Design review of a minibinder against a small secreted Nectriaceae protein

The target is a small secreted protein from Nectriaceae, or possibly one domain of it: MQSNILALFATMVAMTNAVSIHVCTGKEFSEECTDVVFAVTDCGVLPFNDGISSFKLNGYTCSFYTDKECGGQTATFYADERNLREGTWNDQFTTVKCA

The starting design is an 83-residue minibinder: QLAQLSEEQQRLFYALFEAATPELRKARDRLIRAIERQARKGGGKGGKKQKKKIRDALQETTENFQRLEQEIAQRIIQALLAA

Modelled complex:
């Protein structure tokens, strides 16, 4: 009885709306990398001061924004991006929202 | 609300909260360090706009993690009240 209650609580904690994506300053997930963690309802803050060139979305769909607080121009990605340097969005993203 | 829980449930709440949050706090700390490292990588060459941008990013990161921790706490409390 009590063990089932603990298992339910652990499962419910695991069901939080936390998003984790992996972002890197170099192409192909190279150079400096970190994980960015935020709630799915929040506007996540990207590190590296607009210097991101690749990212792994870990199964989420994410919209990246050029300004703070998910403002400015946006682009939506449905899969990992290996090289932003081949397009016009390289080093421009400041914030992100995922679902 | 935590106050609506029995004393036994409050002890369980703290155990569950402490089990759920350490990896999240480590992720917060790594993100804060990455933001701070980018500021130092600029060698102090950034002006007022760059310094404000870094300060805003650190503040927003802190606020985001506070909200995430509050959500986790609320989910644990709701689960205990439903039990």

Every structure and binding outcome here comes from computation, and none has been measured.

The first design is Q38V/L80F. In the binder's first helix, Gln38 hydrogen bonds to the backbone of target Phe48 and lies against Phe48 and Asn49, while Leu80 in the second helix has no steady contact. The pair is predicted to make the binder bind worse, and the starting design remains the incumbent. The variant has no dependable placement on the target. Valine is short and cannot make glutamine's side-chain hydrogen bond, which may matter, but the two edits are not tested separately.

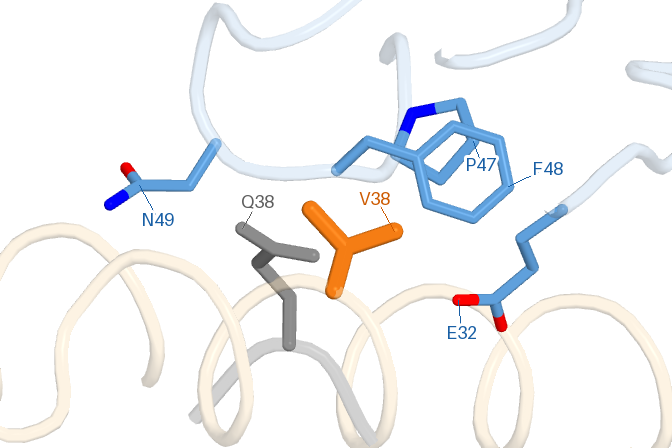
Q38V laid onto the earlier pose near target Glu32, Pro47, Phe48 and Asn49, with the old side chain gray, the new one orange and target residues blue. In every panel, a dashed line is a polar contact in that particular model; the description keeps to bonds found in a majority of the models.

E71L replaces a second-helix glutamate that hydrogen bonds to target Asn17. Scoring it suggests better predicted binding, and it becomes the incumbent. Leu71 only grazes target Asn17 and Ala39, but binder Leu68 now reaches target Phe38 and binder Lys53 hydrogen bonds to target Asn49. The benefit may come from removing a charge beside a nonpolar patch, since the leucine adds little contact itself.

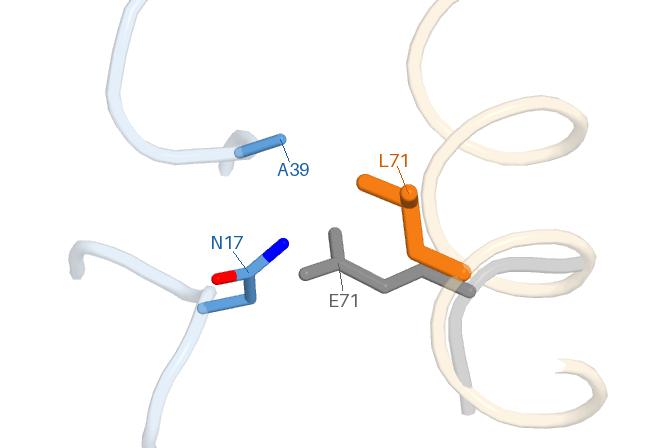
E71L beside target Asn17 and Ala39.

L31Q/Q38Y changes two first-helix residues: Leu31, which rests on target Val36 and Pro47, and Gln38, with its hydrogen bond to the target's Phe48 backbone. With these edits, the binder is predicted to hold the target more firmly, and both are carried forward. Gln31 keeps the Val36 contact, and Tyr38 lies against target Thr25 and Phe48. The pose shifts, moving binder Asn64's hydrogen bond from the backbone of target Cys43 to that of Val37. An aromatic ring plausibly suits Phe48, though neither edit can take the credit alone.

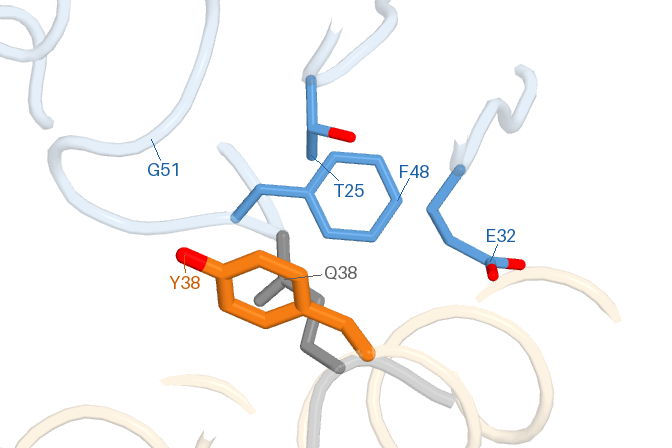
Q38Y near target Thr25, Glu32, Phe48 and Gly51, with the old binder laid onto the new pose.

N64W alters the second-helix asparagine that bonds to the backbone of target Val37 and touches Phe38. The prediction is that it makes the binder bind far worse, and the incumbent stands. No reliable pose emerges. Tryptophan is probably too bulky for a site so close to the target's strand, and it lacks the amide that made the bond.

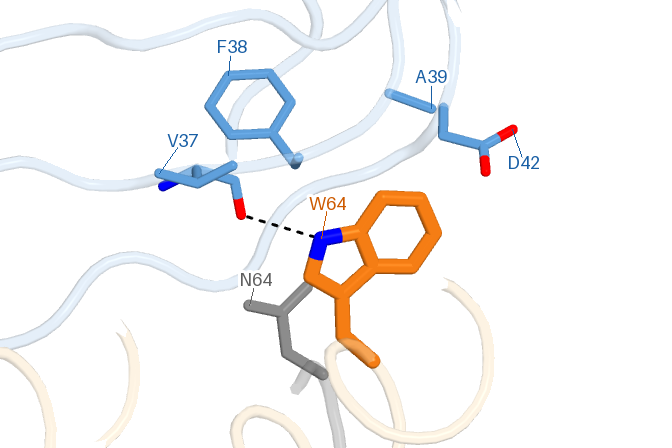
N64W among target Val37, Phe38, Ala39 and Asp42.

R37K/Y38F edits the binder's Arg37, salt bridged to target Glu32, and Tyr38, which contacts target Thr25 and Phe48. Scoring the pair suggests about the same predicted binding, so the incumbent stays. Lys37 keeps the salt bridge, and Phe38 keeps the ring's contacts and adds target Gly51, although the pose moves and binder Asn64 loses its bond to Val37. A positive charge and an aromatic ring appear to serve here without the particular features of arginine or tyrosine.

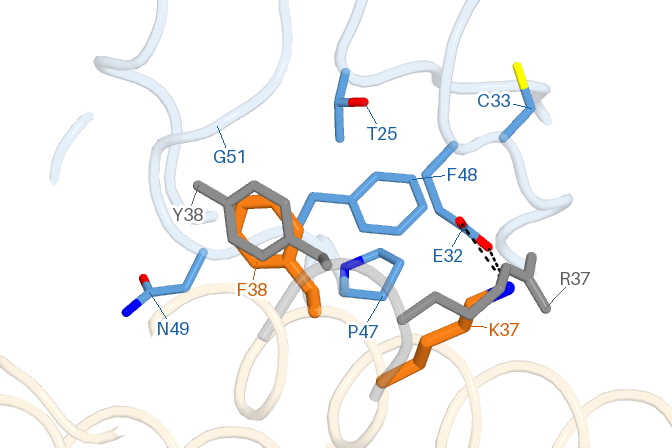
R37K/Y38F with target residues including Thr25, Glu32, Phe48 and Gly51.

Q31L/F65S restores leucine where binder Gln31 touches target Val36, and puts serine where binder Phe65 covers target Val37. With this pair, the modelled hold on the target is far weaker, and neither edit is kept. The binder's position becomes uncertain. Earlier designs docked with Leu31, so suspicion falls on losing the phenylalanine's nonpolar cover of Val37, though that edit is not isolated.

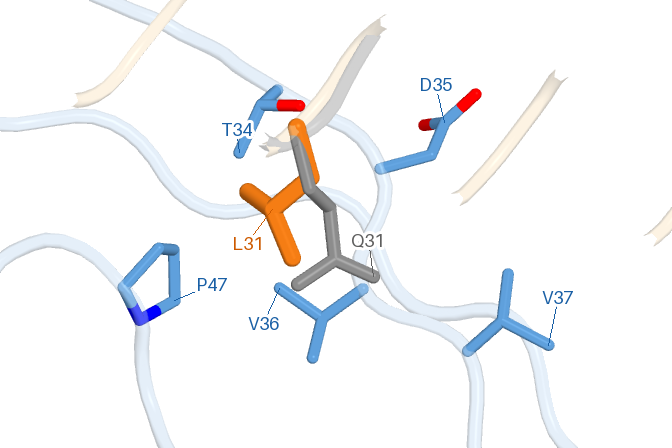
Q31L laid onto the earlier pose beside target Thr34, Asp35, Val36, Val37 and Pro47.

N64D/A79Q combines an edit at binder Asn64, the partner of target Val37 and Phe38, with one at Ala79, which has no steady contact. Together they are predicted to make binding far worse, and the incumbent is retained. The model cannot place this binder with confidence. Aspartate has nearly asparagine's shape but cannot donate a hydrogen bond to a backbone carbonyl, and its charge would be costly to bury. That is a likely explanation, although Gln79 may contribute.

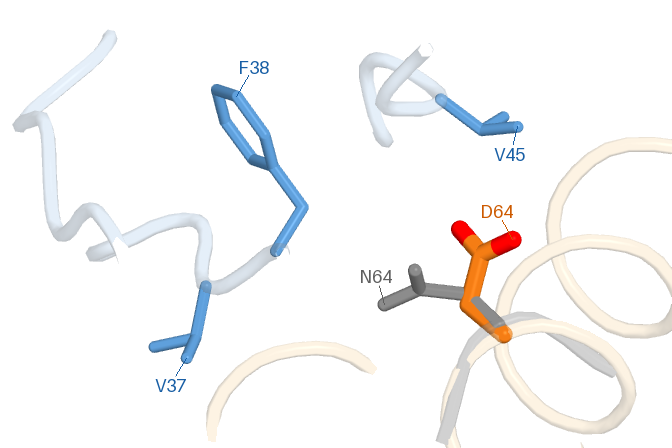
N64D laid onto the earlier pose near target Val37, Phe38 and Val45.

K41N replaces a first-helix lysine that, like binder Arg37, forms a salt bridge with target Glu32. Scoring it suggests far poorer predicted binding, and it is dropped. No convincing complex remains. Asparagine is both shorter and neutral, so the likely cost is the salt bridge, which Arg37 apparently cannot make up for.

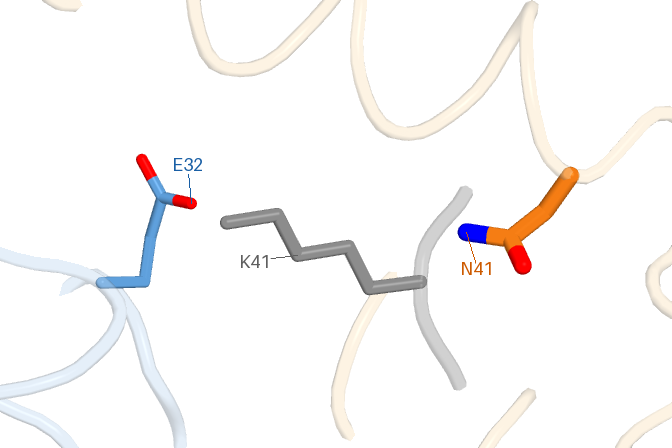
K41N laid onto the earlier pose near target Glu32.

L68E changes a second-helix leucine seated on target Val37, Phe38 and Ala39. With glutamate there, the binder is expected to hold the target far less firmly, and the incumbent stays. The pose is no longer trustworthy. The edit would press a carboxylate onto a nonpolar stretch of strand, near the target's acidic Asp42, which probably explains the loss.

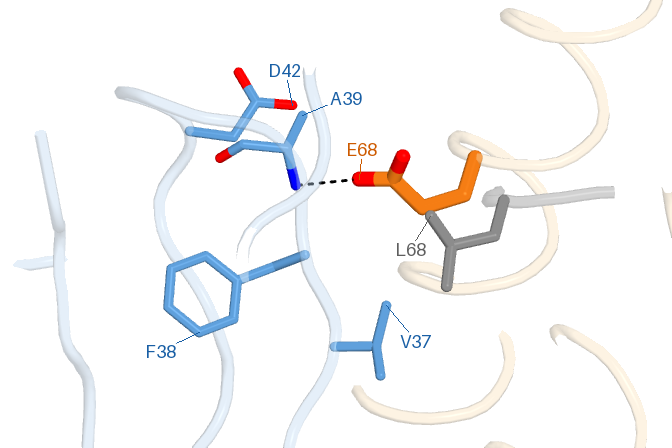
L68E against target Val37, Phe38, Ala39 and Asp42.

I76Q alters a second-helix isoleucine that has no steady contact with the target. It is predicted to make the binder bind worse and is not carried forward. Gln76 does touch target Ala10, and binder Leu12 gains contact with target Leu6, so the contacts do not explain the decline. The isoleucine may help hold the binder's own helices together.

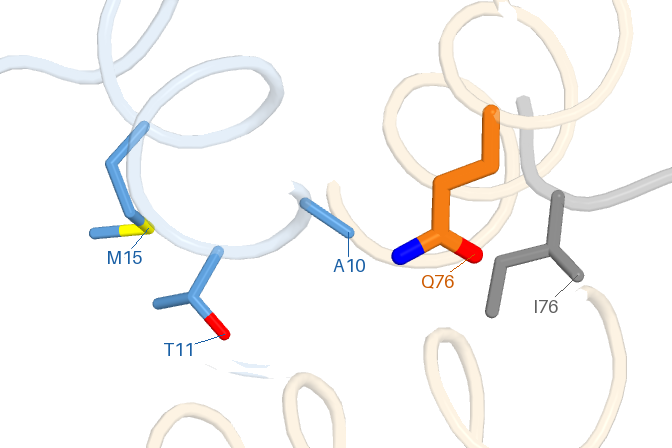
I76Q near target Ala10, Thr11 and Met15.

R37I/A57T edits binder Arg37, which pairs with target Glu32, and Ala57, a second-helix residue that just brushes target Pro47. Scoring these edits suggests far poorer predicted binding, leaving the incumbent in place. The variant finds no well-defined pose. Isoleucine gives up a salt bridge, and both new residues branch at the beta carbon, which helices tend to disfavor. Either edit could be responsible.

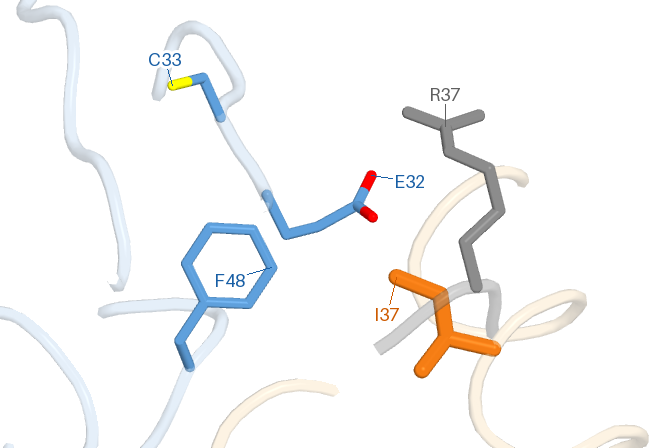
R37I laid onto the earlier pose near target Glu32, Cys33 and Phe48.

A57M lengthens that same binder alanine at the edge of target Pro47. With methionine, the binder is predicted to hold the target more firmly, and this design becomes the incumbent. Met57 spreads across target Val45, Pro47 and Asn49, probably filling room that alanine left empty. The pose also shifts: binder Leu16 meets target Phe9, binder Ala27 meets target Val37, and Asn64's hydrogen bond returns to the target's Cys43 backbone.

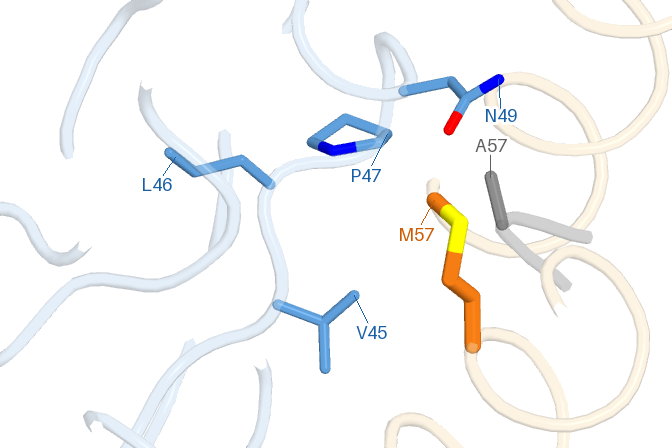
A57M beside target Val45, Leu46, Pro47 and Asn49.

A79I enlarges an alanine near the binder's C terminus that makes no steady contact. The prediction is that it binds about the same, so the incumbent is unchanged. Ile79 reaches target Phe9, while binder Arg75 trades a hydrogen bond with target Asn17 for contact with Val13. These changes may cancel, or this edge of the interface may count for little.

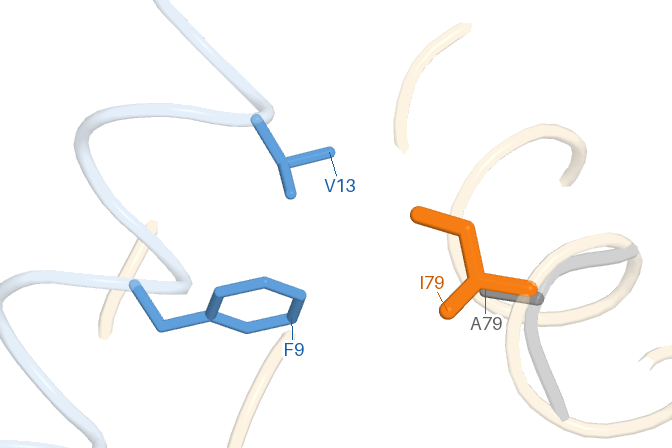
A79I near target Phe9 and Val13.

R67L replaces a second-helix arginine that forms a salt bridge with target Asp42. Scoring it suggests poorer predicted binding, and Arg67 stays. Leu67 makes only glancing contact with the aspartate and cannot pair with its charge. Gains elsewhere, including a salt bridge from binder Asp56 to target Lys68, apparently do not compensate.

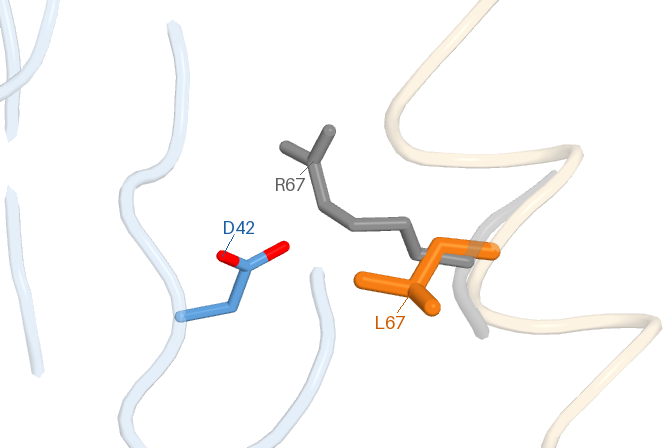
R67L beside target Asp42.

L16H changes a first-helix leucine that lies against Leu6 and Phe9 of the target's helix. With histidine, the modelled hold is weaker, and the edit is set aside. His16 keeps no steady contact, and binder Ala20 and Leu71 lose touch with target Ala10 and Asn17. A polar ring seems a poor match for this greasy helix face.

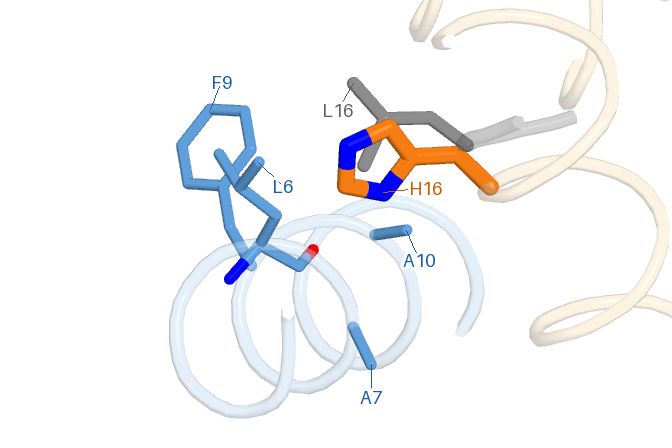
L16H near target Leu6, Ala7, Phe9 and Ala10.

K41L puts leucine in place of the binder lysine paired with target Glu32. It is predicted to make binding far worse, and the incumbent holds. As with asparagine, the binder has no credible pose. A polar and a nonpolar replacement now give the same result, pointing to lysine's charge and reach as what the site needs.

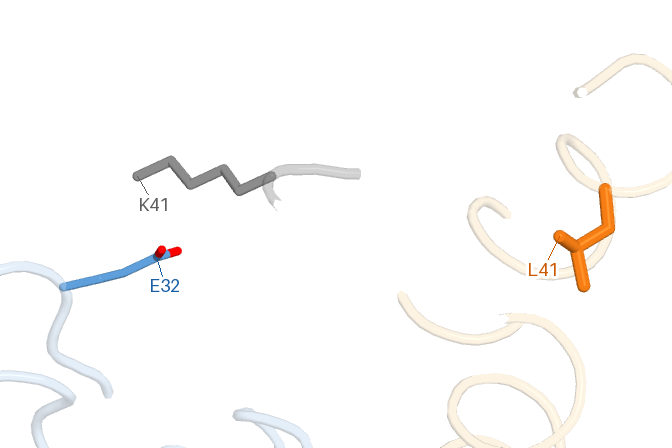
K41L laid onto the earlier pose near target Glu32.

R37N/M57K edits binder Arg37, only lightly in contact with target Glu32 in this incumbent, and Met57, which covers target Val45, Pro47 and Asn49. Scoring the pair suggests far poorer predicted binding, and neither edit is adopted. The docking is too uncertain to read contacts from. Lys57 would bring a charge onto a largely nonpolar patch while Asn37 removes one near Glu32, and the two effects cannot be separated.

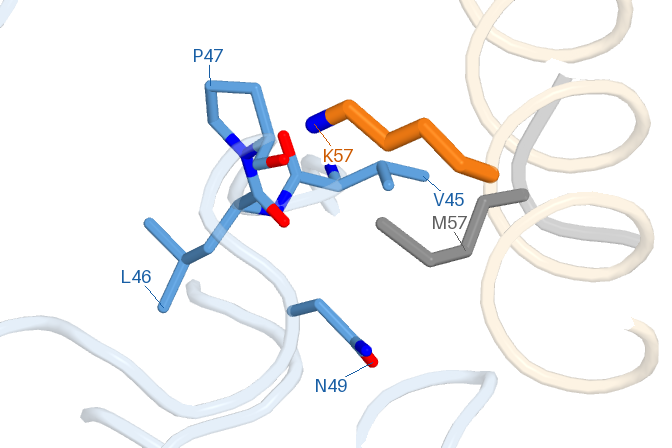
M57K laid onto the earlier pose beside target Val45, Leu46, Pro47 and Asn49.

N64Q adds one methylene to the binder asparagine now bonded to the backbone of target Cys43. With glutamine, the binder is predicted to hold the target more firmly, and it takes over as the incumbent. Gln64 hydrogen bonds to the backbones of both Val37 and Val45 and touches Phe38 and Gly44, while binder Leu68 also contacts target Phe38. The longer amide seems to bridge the target's strand and loop, where asparagine bonded to one at a time, without tryptophan's bulk or aspartate's charge.

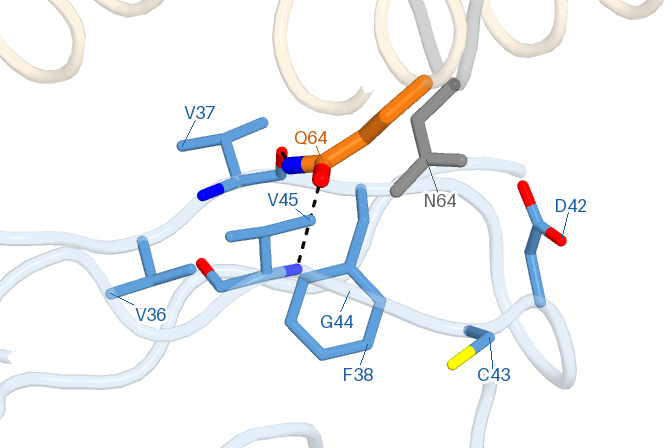
N64Q among target residues including Val37, Phe38, Cys43, Gly44 and Val45.

Q70E adds a charge at a second-helix glutamine with no steady target contact. It is predicted to leave binding about the same, and the incumbent stays. Glu70 makes no steady contact either, so the charge probably sits in solvent.

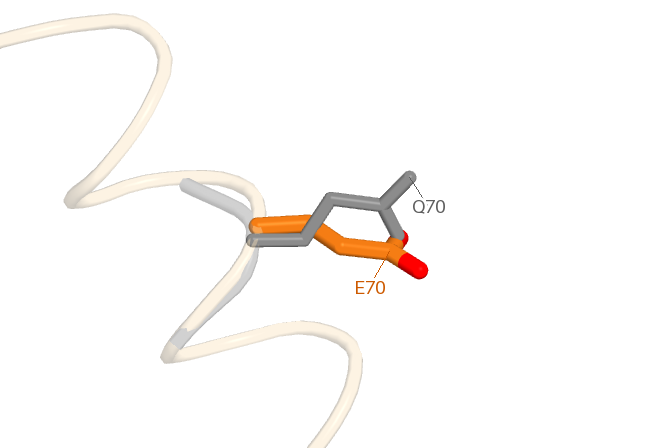
Q70E, with no target residue close enough to be drawn.

The best design overall carries L31Q/Q38Y/A57M/N64Q/E71L. It has a confidently modelled interface and is predicted to bind far better than the start: QLAQLSEEQQRLFYALFEAATPELRKARDRQIRAIERYARKGGGKGGKKQKKKIRDMLQETTEQFQRLEQLIAQRIIQALLAA

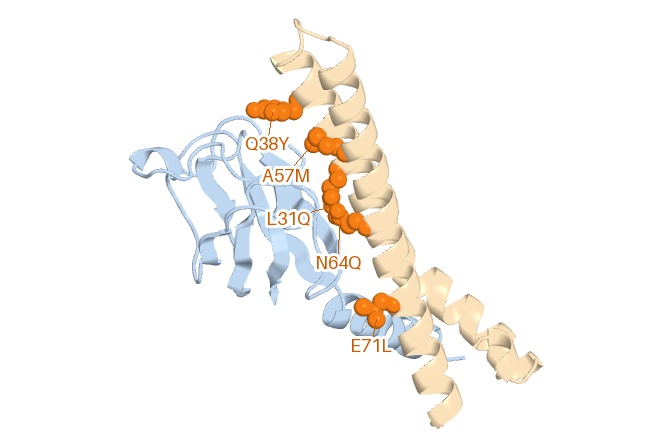
The final complex, with the target pale blue, the binder pale orange and side chains that differ from the start as orange spheres.

The predictions favor a binder that covers the target's Val36 to Ala39 strand and neighboring loop with nonpolar side chains set around one amide. That amide is best supplied by Gln64, which bonds to the backbones of target Val37 and Val45. Around it, Met57 covers target Val45 and Pro47, Leu68 sits on target Phe38 and Ala39, and Phe65 covers target Val37. An aromatic residue at binder position 38 appears to suit target Phe48, though it and Phe65 are tested only in paired edits. Along the target's helix, leucine is favored over histidine at binder position 16 and over glutamate at 71.

At the rim, the predictions favor positive charges facing the target's acids: Lys41 above all for Glu32, arginine or lysine at binder position 37 beside it, and Arg67 for Asp42. They argue against neutralizing those residues, putting a charge at binder position 68 or great bulk at 64, and making Ile76 polar. With less certainty, they also disfavor a charge at 57 or 64 and a small residue at 38 or 65. Binder positions 70 and 79 tolerate the single edits tried, with no clear predicted gain.